Q: What is the target?

A: It is PqqD from Comamonadaceae, a peptide chaperone in pyrroloquinoline quinone biosynthesis.

Q: These are the starting sequences.

Target: MSPPETAFPDLTETPALPRLSRRLRLQYEPAQGRWVLLYPEGMVQLNDSAAEILRRCDGRHTVADIVGELEALFDTRGIATQVQSLIDEGTRRGWLD

Antibody Fv: VH: EVQLVESGGGLVQPGGSLRLSCAASGYNISTYSTNWVRQAPGKGLEWMGWISLVIGASIYADSVKGRFTFSLDTSKSTAYLQMNSLRAEDTAVYYCARPDKRYILAYWGQGTLVTVSS VL: DIQMTQSPSSLSASVGDRVTITCKASQNIENYLAWYQQKPGKAPKALIYSASSLHSGVPYRFSGSGSGTDFTLTISSLQPEDFATYYCQQSFGPLWTFGQGTKVEIK

Predicted starting complex, target first:
Amino acid sequence: MSPPETAFPDLTETPALPRLSRRLRLQYEPAQGRWVLLYPEGMVQLNDSAAEILRRCDGRHTVADIVGELEALFDTRGIATQVQSLIDEGTRRGWLD
Amino acid sequence: EVQLVESGGGLVQPGGSLRLSCAASGYNISTYSTNWVRQAPGKGLEWMGWISLVIGASIYADSVKGRFTFSLDTSKSTAYLQMNSLRAEDTAVYYCARPDKRYILAYWGQGTLVTVSS
Amino acid sequence: DIQMTQSPSSLSASVGDRVTITCKASQNIENYLAWYQQKPGKAPKALIYSASSLHSGVPYRFSGSGSGTDFTLTISSLQPEDFATYYCQQSFGPLWTFGQGTKVEIK
Repeated sequence: MSPPETAFPDLTETPALPRLSRRLRLQYEPAQGRWVLLYPEGMVQLNDSAAEILRRCDGRHTVADIVGELEALFDTRGIATQVQSLIDEGTRRGWLD
Repeated sequence: EVQLVESGGGLVQPGGSLRLSCAASGYNISTYSTNWVRQAPGKGLEWMGWISLVIGASIYADSVKGRFTFSLDTSKSTAYLQMNSLRAEDTAVYYCARPDKRYILAYWGQGTLVTVSS
Repeated sequence: DIQMTQSPSSLSASVGDRVTITCKASQNIENYLAWYQQKPGKAPKALIYSASSLHSGVPYRFSGSGSGTDFTLTISSLQPEDFATYYCQQSFGPLWTFGQGTKVEIK
């Protein structure tokens, strides 16, 4: 039987304990009135939700931990999908390990 | 099945404006960034930037910053590229693309041609 | 901006040849490097992500190697459908860049 001729899909999951990459820094910019994600050579502005999620990506929180903290802090419910979407996007971008 | 379809290309005079559309299906346009890439005739690929609702930001390449604007209409599952102050150098095929793992651009539309000339 | 320089700009090869294309980054981009194939009149097709990982559905004759600044795409035995232009692209920085492309032509 011949080996497969094409690559199979890679279904690697996101990290269980997401951590912000050391090449990046999360910083509040008063002139912008927003949090930014700093690269050595530039920055990406973040909405408040993305910033609050990324601030908790320290390698010590699960997604569920982050959801629980943010729901309690902002007296809200039903944000699990939003948190997971940001973590997935950050993982794709190499922002999170 | 993930699909992207660009439209709205055509002939426009220098200094003019044009809006391109990128109709997306098979995925939630709100949860993936939309990237714009162009290719001048006979030339290589030029990444123009991305828009993400999840991040709440857009990033523009220097060549288009200030002249081009990305936007989304999630109710229509469509991304838009508003191009203003067009120049001859903006003549290109314009693609929209969605990333996959490690941000490789895995899903592309067929492209739409914009020609900027007198 | 992080510049990506490909070599060669073009090459001629025969079916069955081993083809090597290089891509050099102006700074360390770790493994945030992708390769794309483009045929005339078509959108680019993803080949390799993270410098060396084959994208789904890509034939195993394609392989990528390298990290840091020097990267290589190899086609182990060129097939008729592999005559195309190949682009590398970095996603390390906040602004992304493609290499200028390498056209692989039939000899």

Where is the site?

A: It spans a helix bearing Glu89, Arg92 and Arg93, the stretch from Tyr39 to Asn47, the loop residue Arg23 and the N-terminal segment. Target residues have no prefix, while antibody residues take H: or L: and are numbered sequentially along each chain. All structures and outcomes here are predicted, and none is measured. Each variant is compared with the reference, the best design so far.

Q: Would the H:Ser33Gln variant bind better or worse than the starting design?

A: Far worse, by prediction. This CDR-H1 serine only grazes Glu89 and Arg93, and with glutamine no reliable binding pose emerges. There may be too little room beside the helix for a longer side chain.

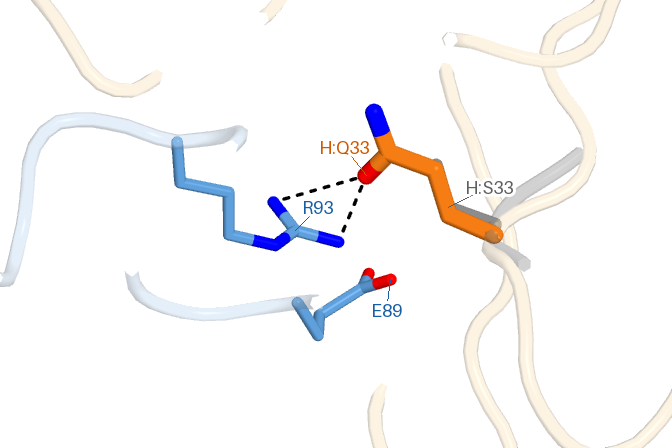
H:Ser33Gln near Glu89 and Arg93, with the old side chain gray, the new one orange and target residues blue. Only one of the repeated predictions is pictured each time, with dashes for its possible hydrogen bonds; a bond that most other predictions lack is treated as absent in the text.

Q: Should H:Arg102Tyr be considered a gain-of-binding variant?

A: No, it is predicted to lose binding. The CDR-H3 arginine brushes Thr91 and Arg92, whereas tyrosine brushes Thr12. H:Lys101 moves from Asp10 to Thr12, and hydrogen bonds vanish between H:Tyr103 and Arg92 and between L:Tyr49 and Asp10. The cost probably comes from unsettling these neighbours.

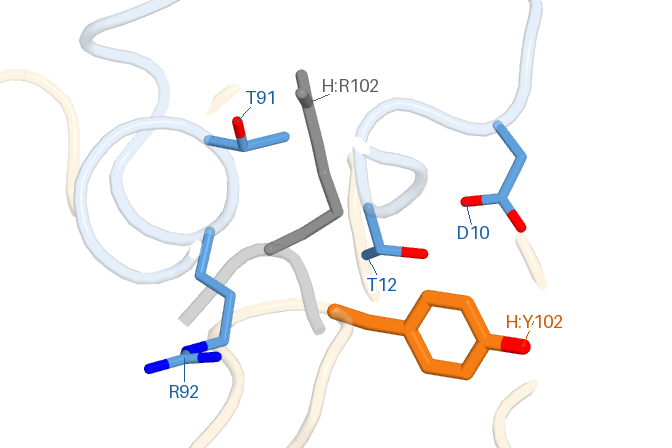
H:Arg102Tyr with Asp10, Thr12, Thr91 and Arg92.

Q: Would the H:Pro99Ala variant outcompete the reference?

A: Yes, the predictions suggest it would. Neither residue at this CDR-H3 position keeps a stable hold on the target. However, H:Ser33 gains hydrogen bonds to Glu89 and Arg93, while H:Ile55 loses contact with Arg93. Removing the rigid proline may let the loops settle against the helix. This becomes the reference.

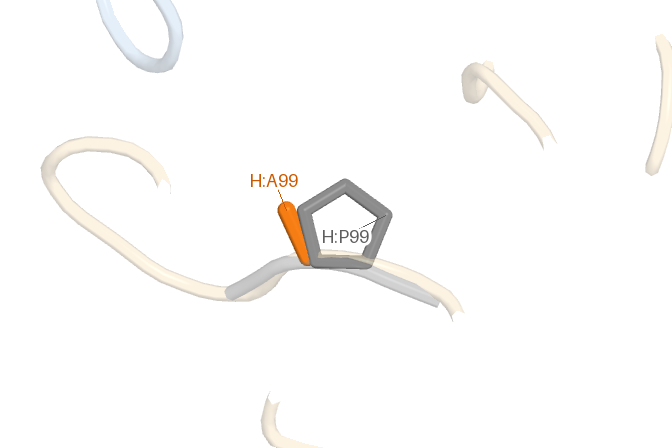
H:Pro99Ala, with no target residue close enough to draw.

Q: Does L:His55Gln make this a better or a worse binder?

A: Neither; predicted binding stays comparable. Both residues sit in CDR-L2 and only skim Ala7. L:Tyr49 gains packing against Asp10, without evident benefit, and the histidine stays.

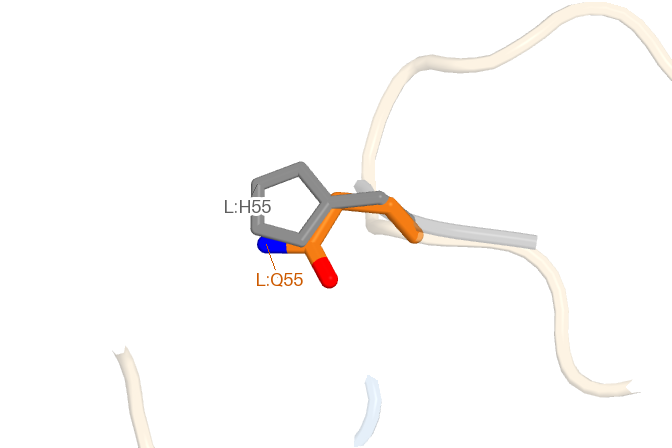
L:His55Gln, with no target residue within drawing range.

Q: What's the verdict on L:Trp96Asp?

A: Favourable: modelled binding improves. The CDR-L3 tryptophan hardly reaches Arg93, whereas aspartate forms a salt bridge with it. Giving the arginine a polar partner seems to outweigh the packing lost between H:Trp50 and Val44 and between H:Lys101 and Asp10. The mutation joins H:Pro99Ala in the reference.

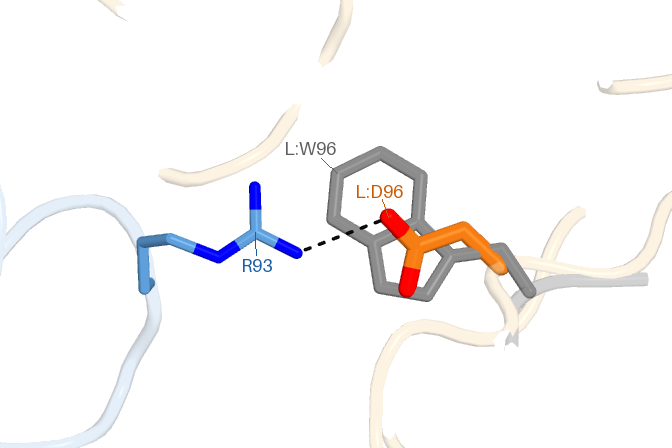
L:Trp96Asp beside Arg93.

Q: How would you describe the impact of L:Gly93Leu on binding?

A: Negative, according to the prediction. The CDR-L3 glycine lies lightly against Tyr39 and Glu41. Leucine rests on Glu41 and some packing appears elsewhere, but the L:Asp96 salt bridge and a backbone hydrogen bond from H:Val54 to Asn47 are lost. The loop may need glycine's small size or flexibility.

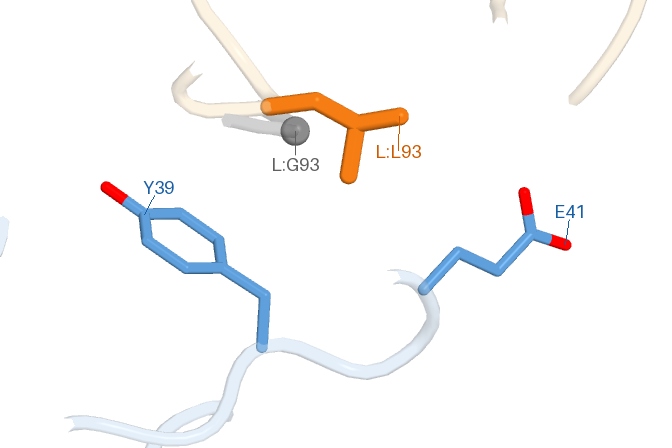
L:Gly93Leu with Tyr39 and Glu41.

Q: Would H:Ile55Gln bind better or worse than the reference?

A: Much worse, as modelled. This CDR-H2 isoleucine lies against Glu89 and Trp95, and its backbone hydrogen-bonds to that of Asn47. Glutamine keeps the packing and adds Leu86, but both it and H:Val54 lose their bonds to Asn47. Despite new contacts from H:Ser33 and H:Trp50, a polar amide probably suits this largely hydrophobic spot poorly.

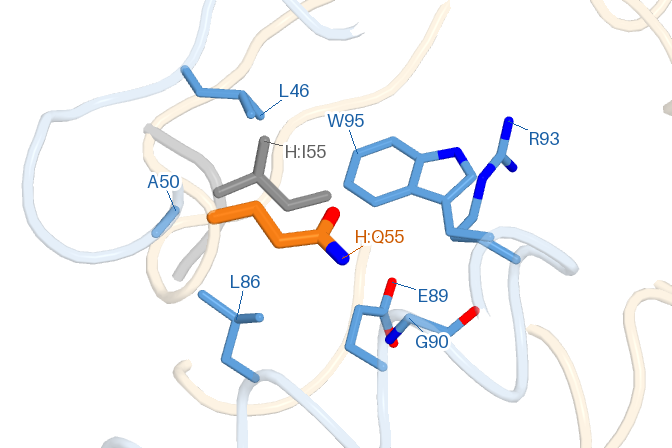
H:Ile55Gln among Leu46, Ala50, Leu86, Glu89, Arg93 and Trp95.

Q: Does L:Phe92Glu count as a gain-of-binding variant?

A: No, computed binding weakens. The CDR-L3 phenylalanine lies against Arg23 and bonds to it through the backbone. Glutamate keeps both interactions and adds a salt bridge, but it brings negative charge close to Glu41, and L:Asp96 loses its bridge to Arg93. Repulsion and the missing ring may outweigh the new pairing.

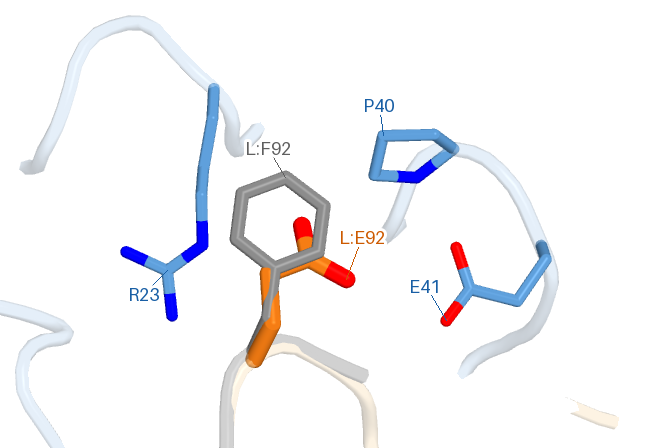
L:Phe92Glu with Arg23, Pro40 and Glu41.

Q: Would H:Lys101Gln outcompete the reference?

A: Plausibly not; they look evenly matched in the predictions. This CDR-H3 lysine makes only glancing contact with Asp10 through Glu13 and with Arg92, and glutamine does much the same. The charge appears to matter little, and lysine stays.

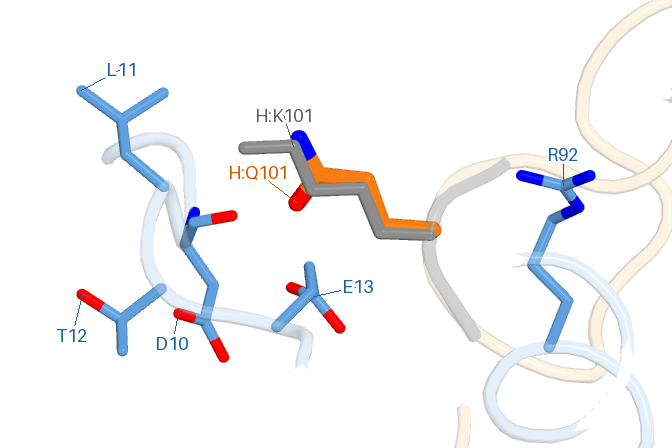
H:Lys101Gln with Asp10, Leu11, Thr12, Glu13 and Arg92.

Q: Is the binder better or worse with H:Leu53Ile?

A: Neither; it is expected to bind comparably. Both isomers only graze Asn47 from CDR-H2. The H:Val54 bond to Asn47 disappears, which suggests that this bond alone is not decisive. The reference keeps leucine.

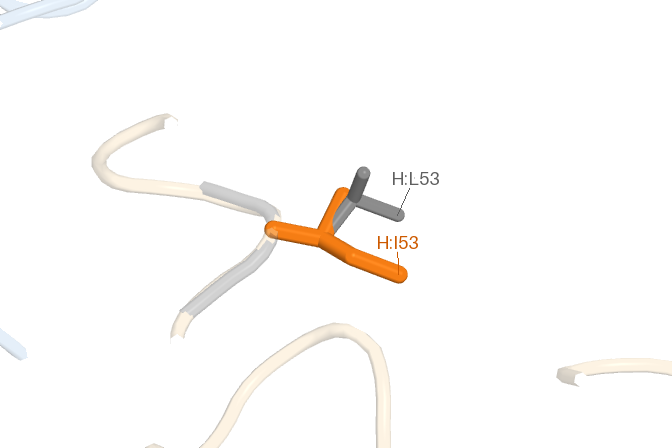
H:Leu53Ile, with no target residue near enough to show.

Q: What's the verdict on L:Asp96Tyr?

A: Neutral, with predicted binding about unchanged. A hydrogen bond to Arg93 replaces the salt bridge, while H:Trp50 regains Val44 and H:Ile55 regains Arg93. An uncharged polar partner, helped by this packing, apparently serves as well. Aspartate is retained.

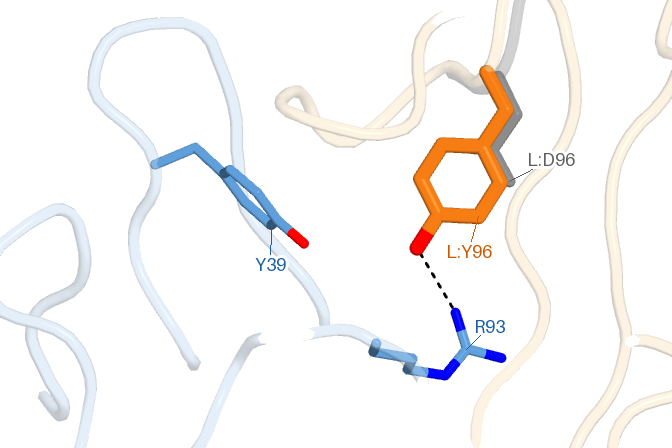
L:Asp96Tyr with Tyr39 and Arg93.

Q: What impact does H:Ser33Asn have on binding?

A: A negative one, the prediction indicates. Serine hydrogen-bonds to Glu89, and asparagine does too, adding a backbone bond and packing. But H:Ile55 shifts from Glu89 toward Leu46 and Ala50, and hydrogen bonds are lost from H:Val54 to Asn47 and from L:Tyr32 to Gly94. As with glutamine, extra bulk seems to disturb the fit.

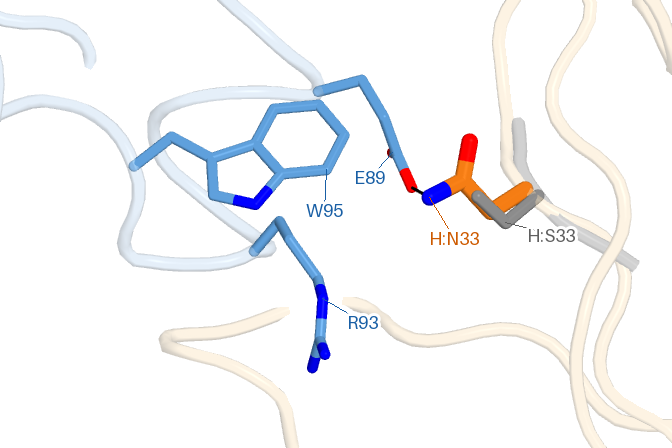
H:Ser33Asn with Glu89, Arg93 and Trp95.

Q: Would L:Ser56Glu bind better or worse than the reference?

A: About the same, as computed. Serine and glutamate both rest against Pro9 from CDR-L2, and the added charge finds no partner. Serine stays.

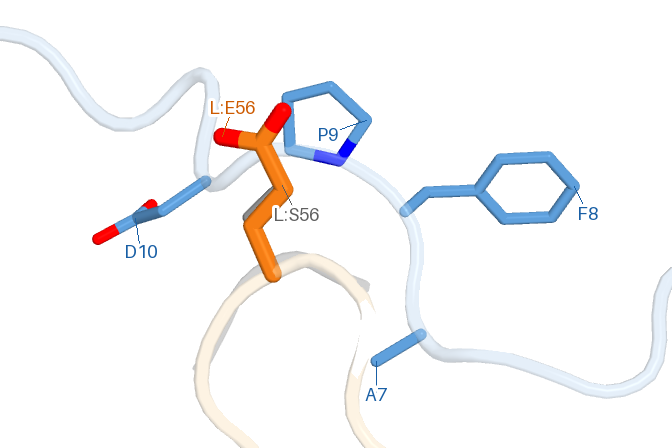
L:Ser56Glu with Ala7, Phe8, Pro9 and Asp10.

Q: Should L:Pro94Tyr be considered a gain-of-binding variant?

A: Yes, it is predicted to gain binding. The CDR-L3 proline touches Tyr39 and Glu41. Tyrosine extends that packing across Gly42, Met43 and Val44, bonds to Glu41 through its own backbone, and hydrogen-bonds to the backbone of Met43. A broad ring with a polar tip seems to suit these strands, enough to offset losing the L:Asp96 salt bridge. This becomes the reference.

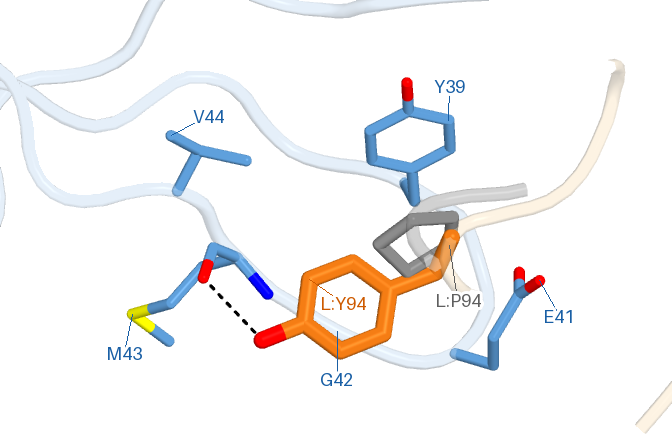
L:Pro94Tyr with Tyr39, Glu41, Gly42, Met43 and Val44.

Q: Would H:Tyr103Phe outcompete the reference?

A: Probably not; the modelled complexes are about level. The CDR-H3 tyrosine has a backbone hydrogen bond with Arg92, which phenylalanine only brushes. The pose shifts, and H:Ala99 and H:Asp100 engage Arg92 as H:Thr31 and H:Tyr32 release it. These exchanges may cancel out, and tyrosine stays.

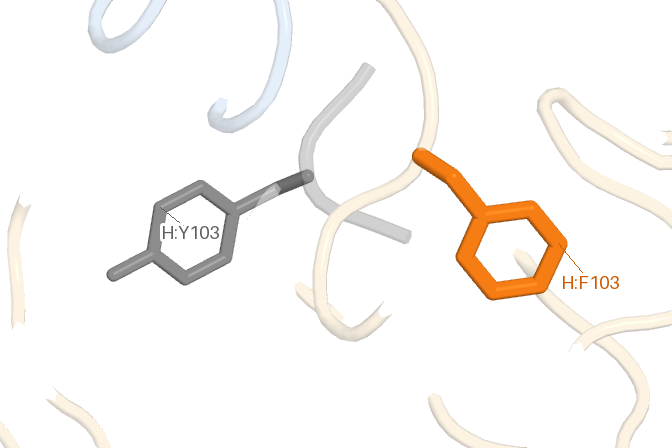
H:Tyr103Phe, with the old binder laid onto the new pose and no target residue close enough to draw.

Q: Does L:Phe92Tyr give a better or a worse binder?

A: Neither; predicted binding is similar. Tyrosine preserves the packing and backbone bond with Arg23, so either aromatic ring seems adequate. Phenylalanine is kept.

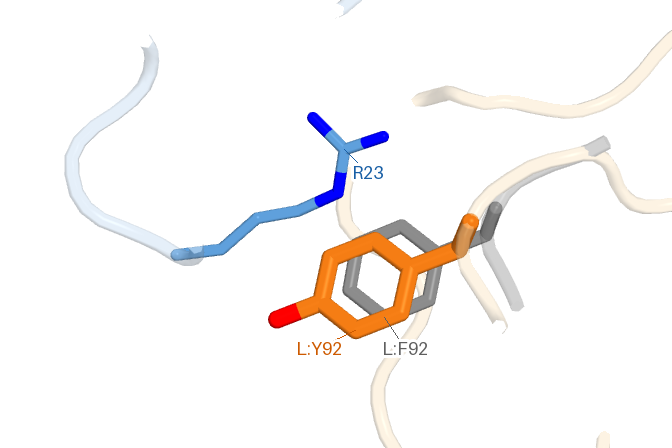
L:Phe92Tyr beside Arg23.

Q: Which design comes out best overall?

A: It is H:Pro99Ala/L:Pro94Tyr/L:Trp96Asp, predicted to bind far better than the start, with a confidently modelled interface.

Its sequence is: VH: EVQLVESGGGLVQPGGSLRLSCAASGYNISTYSTNWVRQAPGKGLEWMGWISLVIGASIYADSVKGRFTFSLDTSKSTAYLQMNSLRAEDTAVYYCARADKRYILAYWGQGTLVTVSS VL: DIQMTQSPSSLSASVGDRVTITCKASQNIENYLAWYQQKPGKAPKALIYSASSLHSGVPYRFSGSGSGTDFTLTISSLQPEDFATYYCQQSFGYLDTFGQGTKVEIK

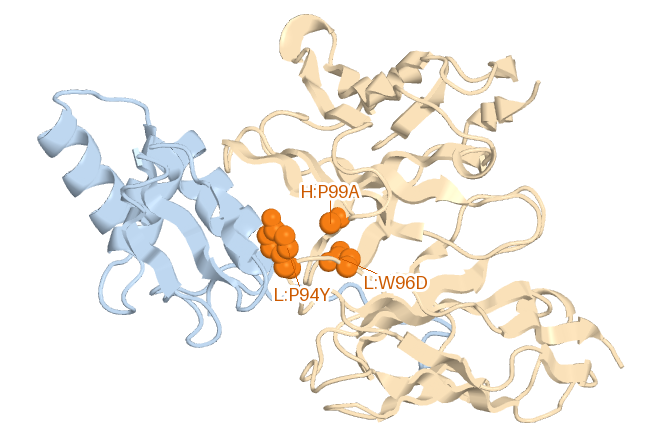
The final complex, with the target pale blue, the binder pale orange and side chains that differ from the start as orange spheres.

Q: What does this target want from a binder?

A: Against the helix, the predictions favor a small serine at H:33 for Glu89 and Arg93, alanine over proline at H:99, and hydrophobic isoleucine at H:55 beside Trp95. H:Thr31, H:Tyr32 and H:Tyr103 hold Arg92, and arginine is preferred to tyrosine at H:102.

In CDR-L3, they favor tyrosine at L:94 across Tyr39 to Val44, an aromatic ring at L:92 against Arg23, and glycine at L:93. Aspartate or tyrosine suits L:96 near Arg93, although the salt bridge is absent from the final model. L:Tyr49 and the backbone of L:Gly57, L:Val58 and L:Tyr60 hold the N-terminal segment, but these framework positions are not varied here.

The predictions argue against enlarging H:33 or L:93, making H:55 polar, or placing an acid at L:92 near Glu41. The swaps at H:53, H:101, L:55 and L:56 change little, and an added local contact can come with weaker predicted binding when it disturbs the neighbours.